A minibinder against myelin P2 protein from Eurytemora carolleeae

The starting design was a 66-residue minibinder with three helices, modelled against myelin P2 protein isoform X1 from Eurytemora carolleeae, or possibly one domain of it.

Target sequence: MPGLKNVLEHQESEFTLLGTPDNYKQILGTWELESSENFVEFMGALGVSSFMLMGEDVMKPIIVFSFVNQLNQFKIETSTALKKCELVFSLGEPFVEITGDGRRTNSTVQLEGNIMTHVQNGELARGEKSTTIVRIFKESSLETECTITGPGEKISCKRVYKRIQDDYALQDLSLCPI

Starting binder sequence: DEEEEEEEKEFLKKIKKTKKTLGGKERKKFIRFLKKVKKELAKMGLTSTSDFVKILQKMMSVLLTF

Co-folded model of the target and the binder:
Amino acid sequence: MPGLKNVLEHQESEFTLLGTPDNYKQILGTWELESSENFVEFMGALGVSSFMLMGEDVMKPIIVFSFVNQLNQFKIETSTALKKCELVFSLGEPFVEITGDGRRTNSTVQLEGNIMTHVQNGELARGEKSTTIVRIFKESSLETECTITGPGEKISCKRVYKRIQDDYALQDLSLCPI
Amino acid sequence: DEEEEEEEKEFLKKIKKTKKTLGGKERKKFIRFLKKVKKELAKMGLTSTSDFVKILQKMMSVLLTF
């Protein structure tokens, strides 16, 4: 869709938006899991057994990042062939999140250039761990480092996603129903 | 409890739909994965359809966490 970016580019005045469409271009789109490092051990520290993680290679997670200008909100849609989840937030604004491993967190997302930092503060009263997801968006790869920041031992894992074509997500939808 | 049963029925429909829409190699991998999950659950004494659906739903949630 060439028209959306052309509209922003044709304005003669110096419109510089924090998190401009060009700045977000490196982030927005569709990403498919390519590899994981230390993920089983990391999730084990969150109380998730290795049995619960089988099928990662068959049920490859896909992440879609989009931005809704009207609301100044990012949307992260994560999915496998069997499940789709959605997270909506504004940068710098705290929100409540239920993580896939079952924690209720008070979360905030920040973006500095091509580095998105997603903090998930666990409820201390429940003894729930806090985690931080640092996402580095490169042209065709998304490098993610997940860290348990406490309580307890600091443990990290790395997950790498590859960018896939936006119409790959649309092709997935057409392949499913047709 | 009634919400839970309805969610399980919807999830079973999604499994069936996914089987139908996947290509040959991908379908075989998907079916093998489902069989492996059922086999492992049987070792734990968890043989009901509800057990299978509940565990598979949780597995999908944890795979999407990070």

The binder's first helix touched target L82, and its second lay along target F51, M54, V58 and M59. The third ran past target M52, K83 and G100, ending in binder F66 among target F39, F42, M43, L46, T131, I133 and C146. All structures and binding effects described here were computed, and none was measured by experiment. Each variant changed the binder and was compared with the baseline, the best design up to that point.

The first variant changed L to Q at position 41 and M to D at position 44, both of which rested against target F51. The pair was predicted to be tolerated, and the baseline stayed. Neither polar replacement kept a steady contact, suggesting that this hydrophobic cover for target F51 was dispensable.

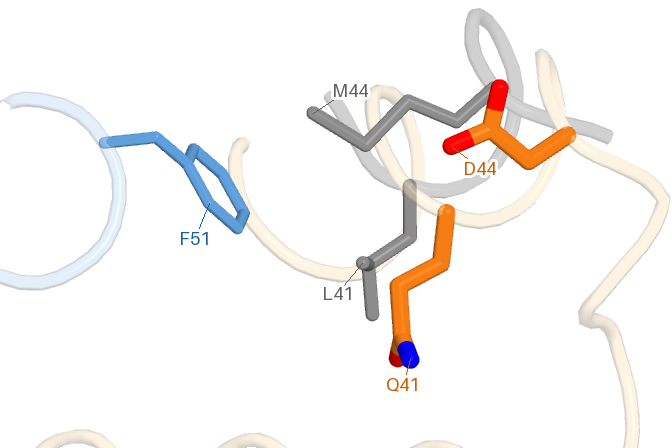
Binder Q41 and D44 near target F51, with old side chains gray, new ones orange and target residues blue. Each close-up shows one of several predicted models, with close polar atoms joined by dashes; only those that persist from model to model count as bonds in the text.

Next came K to A at position 29 and F to I at position 33. The lysine had touched target V58, and the phenylalanine target M54, G55, V58 and M59. The modelled interaction got weaker. Binder A29 still reached target V58, but I33 lost target M59, perhaps because a branched side chain covered this surface less well than a ring.

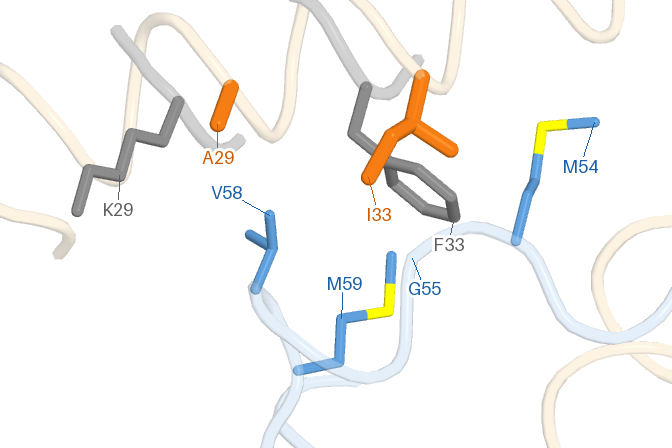
The changes to binder I33 and A29, with target M54, G55, V58 and M59.

Another variant combined M to I at position 60, which lay against target M59, T80, L82 and K83, with F to L at position 66, in the hydrophobic pocket. It was expected to be a much weaker binder. Binder I60 kept its partners, whereas L66 gained target R159 but lost M43, L46 and T131. Incomplete filling of the pocket was the likelier cause, although the two changes were not separated.

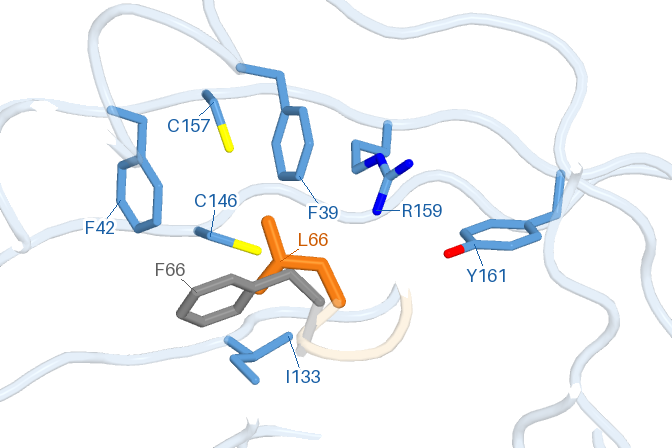
The change to binder L66, with target F39, F42, I133, C146, R159 and Y161.

L to F at position 56 was paired with L to I at position 63. The first leucine had contacted target L82, the second target L53 and E56. This was computed to be unfavorable. Binder F56 remained on target L82, while I63 exchanged target E56 for T80. Branching close to the backbone may have fitted poorly at position 63.

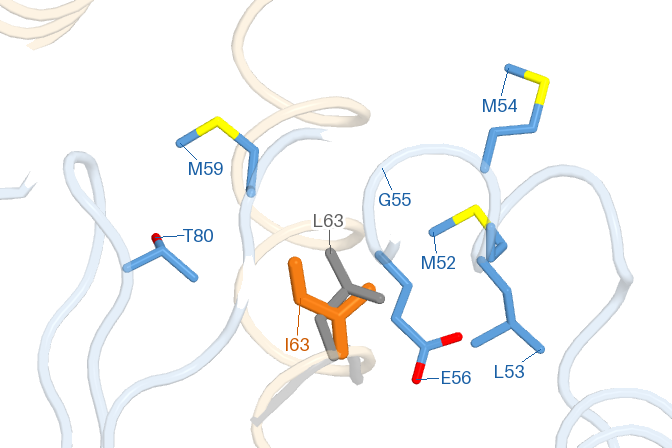
The change to binder I63, with target L53, E56, T80 and their neighbours.

One variant made four changes: F to L at position 30, K to L at position 58, L to V at position 64 and T to F at position 65. Binder F30 had touched target M59 and L82, K58 target M52, and L64 target P61, T78 to T80 and K83, while T65 hydrogen-bonded to the target D101 backbone. Together they were expected to reduce affinity. Binder L30 lost target M59, L58 only grazed M52, and V64 shifted to T78 and C85. Binder F65 gained nonpolar contacts but gave up the hydrogen bond, one of several possible costs.

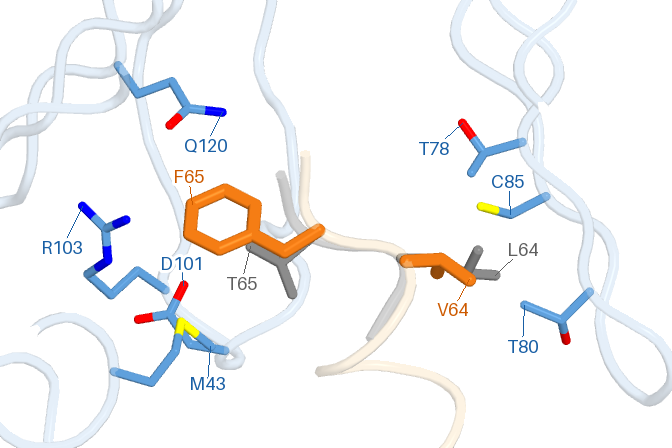
The changes to binder F65 and V64, with target M43, T78, C85 and D101.

L to I at position 56, beside target L82, was then tried with L to S at position 64, beside target P61, T78 to T80 and K83. The prediction was for a weaker binder. Binder I56 scarcely reached target L82, and S64 retained only T78. Serine may have offered too little nonpolar surface.

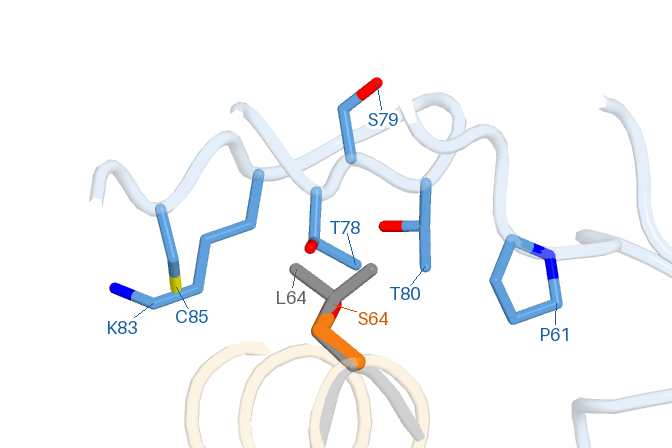
The change to binder S64, with target P61, T78, S79, T80, K83 and C85.

The following variant changed L to A at position 56 and K to R at position 58, the residues on target L82 and M52 respectively. The modelled interaction was essentially unchanged. Binder A56 had no lasting contact and R58 only brushed target M52, so neither original contact seemed essential.

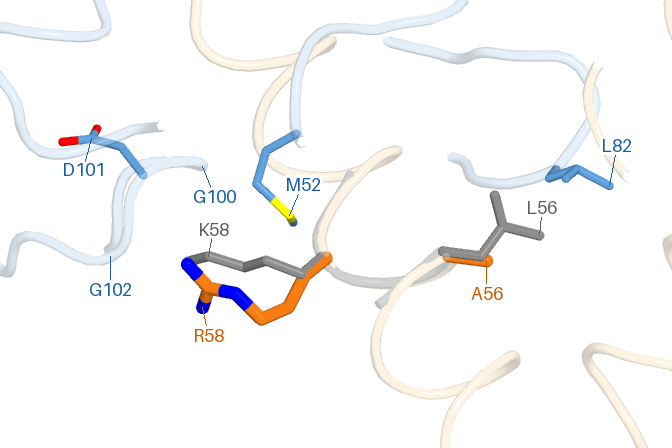
The changes to binder R58 and A56, with target M52, L82 and G100 to G102.

L to E at position 56, again by target L82, accompanied V to R at position 62, which sat against target V48, M52 and L53. These changes were predicted to be tolerated, without displacing the baseline. Binder E56 made little contact. Binder R62 kept target V48, reached D101 and hydrogen-bonded to the G100 backbone, possibly offsetting the hydrophobic contacts it lost.

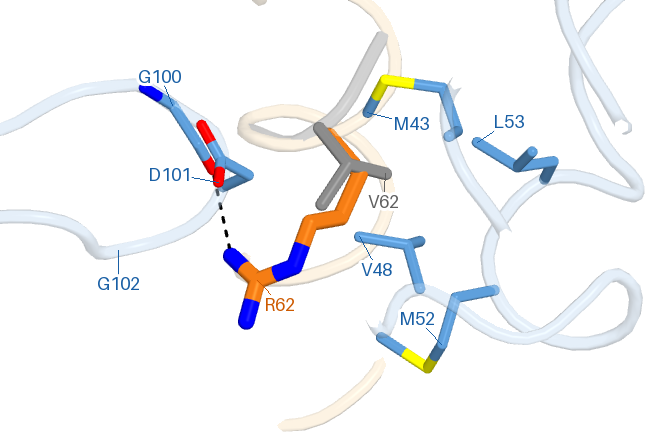
The change to binder R62, with target V48, M52, L53, G100 and D101.

A further variant carried K to I at position 17, L to V at position 56, M to R at position 59 and V to M at position 62. Binder K17 had no regular partner, L56 touched target L82, M59 met target M52 and M54, and V62 met target V48, M52 and L53. The set was predicted to be severely damaging. No reliable bound arrangement emerged, so contacts could not explain the result. Placing a charge among the target's methionines was one plausible cause.

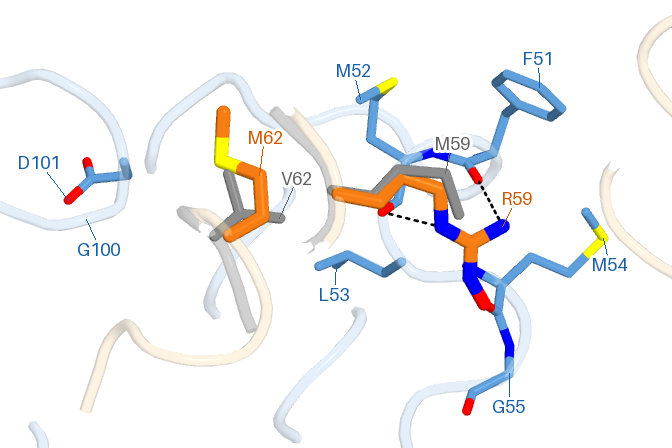
The changes to binder M62 and R59, with target F51 to G55, G100 and D101.

Then came F to Y at position 30, F to V at position 33, M to Y at position 60 and T to V at position 65. The phenylalanines had covered target M54, G55, V58, M59 and L82, the methionine target M59, T80, L82 and K83, and the threonine had bonded to the target D101 backbone. The modelled interaction got much weaker. Binder Y30 kept its partners, but V33 held only target M54, Y60 lost T80 and K83, and V65 lacked the hydrogen bond. These losses may have added up.

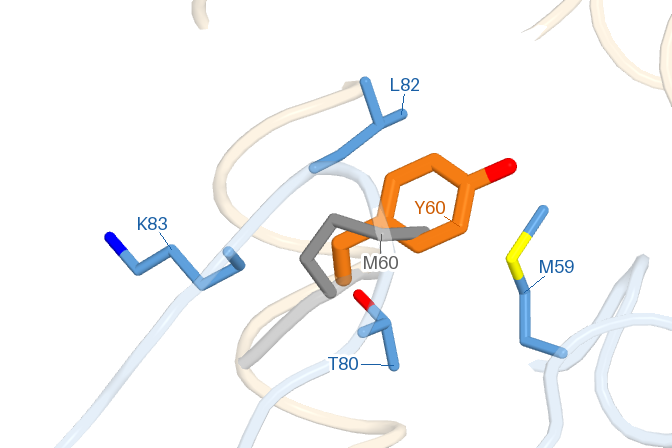
The change to binder Y60, with target M59, T80, L82 and K83.

Q to S at position 57, which only skimmed target K83, was combined with K to A at position 58, which touched target M52. This was expected to enhance affinity, and the variant became the baseline. Binder S57 hydrogen-bonded to target K83 through both side chain and backbone, while A58 made little contact with M52. The new bonds were a likely source of the gain, though removing a positive charge near target K83 may also have helped.

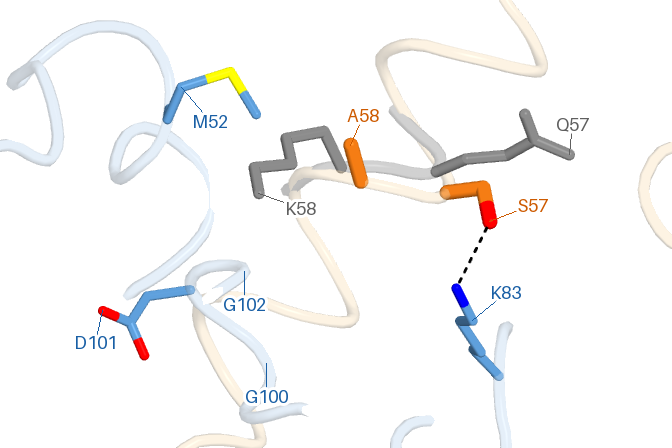
The changes to binder S57 and A58, with target M52, K83 and G100 to G102.

On this baseline, L to I at position 56, by target L82, was joined by F to M at position 66, in the pocket. The combination was computed to be unfavorable. Binder I56 hardly met target L82. Binder M66 kept its backbone bond to target Y161 but left F42, M43, L46, T131 and I133 for T144, C157 and R159. A flexible chain apparently matched the pocket less well than the ring.

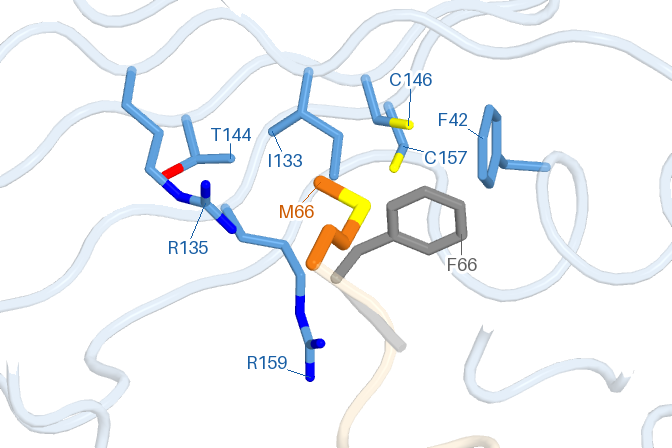
The change to binder M66, with target F42, I133, T144, C146, C157 and R159.

The next variant changed I to G at position 15, E to D at position 40, L to Y at position 63 and F to Q at position 66. Binder I15 had touched target L82, E40 target F51 and M54, and L63 target G55, E56 and M59, while F66 filled the pocket. A large drop in affinity was predicted. Binder G15 and D40 made little or no contact. Binder Y63 gained hydrogen bonds to the target backbone but lost its own backbone bond to target R159. Binder Q66 bonded to target T78, R135 and T144, which probably could not repay the lost aromatic packing.

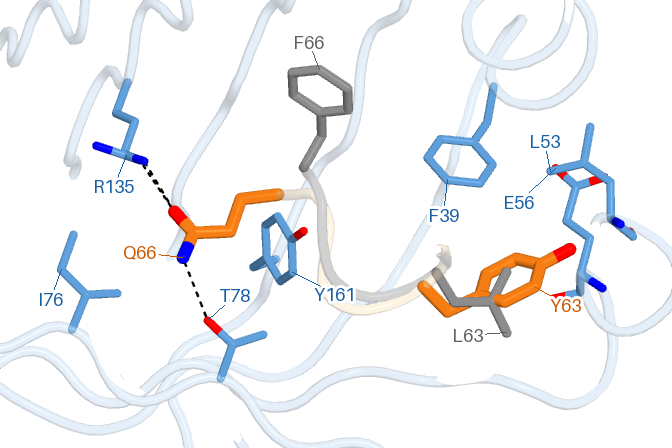
The changes to binder Q66 and Y63, with target F39, L53, E56, T78, R135 and Y161.

F to M at position 11, V to T at position 37, S to D at position 61 and L to T at position 64 were tried together. Binder F11 had touched target L82, V37 had brushed M54, S61 had hydrogen-bonded to K83, and L64 had lain against P61 and T78 to T80. The modelled interaction got stronger, and all four changes entered the baseline. Binder M11 kept target L82, T37 remained marginal, and T64 retained only P61. Binder D61 formed a salt bridge with target K83, an attractive explanation that no variant isolated. A large side chain at position 64 was evidently unnecessary here.

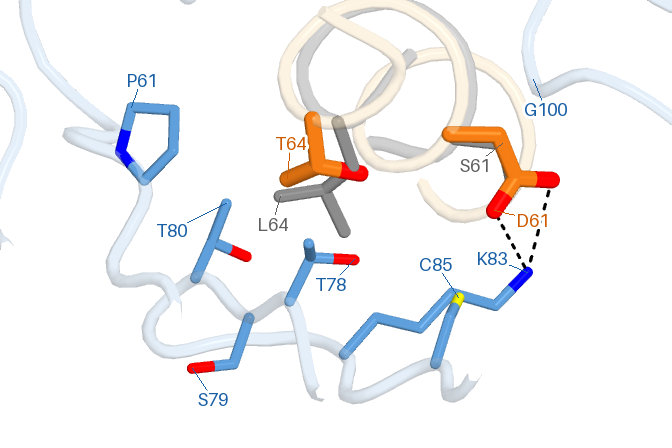
The changes to binder T64 and D61, with target P61, T78 to T80, K83 and G100.

Another variant changed K to L at position 29, F to Y at position 33, S to A at position 57 and L to Y at position 63. Binder K29 had grazed target V58, F33 had covered M54 and G55, S57 had bonded to K83, and L63 had met L53, G55, E56 and M59. It was expected to be a far weaker binder. Binder L29 stayed peripheral and Y33 added target M59, but A57 lost its hydrogen bond. Binder Y63 again gained bonds to the target backbone while losing the one to R159. The missing hydroxyl or the bulk at position 63 could have been responsible.

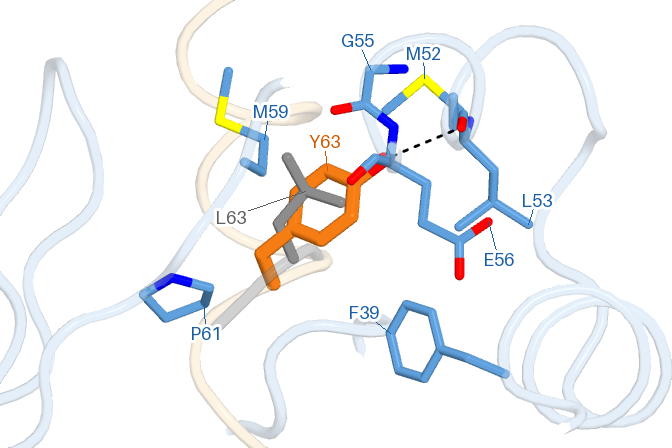
The change to binder Y63, with target F39, L53, G55, E56 and M59.

The best design overall carried binder M11, T37, S57, A58, D61 and T64. Its interface was confidently modelled, and it was expected to bind more strongly than the starting design.

Final binder sequence: DEEEEEEEKEMLKKIKKTKKTLGGKERKKFIRFLKKTKKELAKMGLTSTSDFVKILSAMMDVLTTF

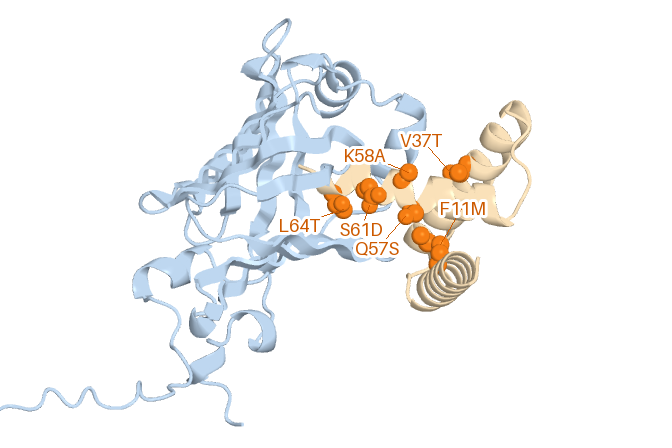
The final complex, with the target pale blue, the binder pale orange and side chains that differ from the start as orange spheres.

The predictions favored an interface carried mainly by the binder's third helix and terminal residue, though every inference came from grouped changes. They favored phenylalanine at position 66 in the hydrophobic pocket, leucine at 63, and small polar or acidic partners for target K83, namely serine at 57 and aspartate at 61. The preferred designs also kept phenylalanines at 30 and 33, methionines at 59 and 60, and a hydrogen-bonding threonine at 65. Positions 41, 44, 56, 58 and 62 accepted some polar or small replacements. The changes to avoid, on these predictions, were nonaromatic residues at 66, tyrosine or isoleucine at 63, smaller side chains at 33 and loss of the hydroxyl at 57 or 65. Extra hydrogen bonds did not appear to make up for an emptied hydrophobic pocket.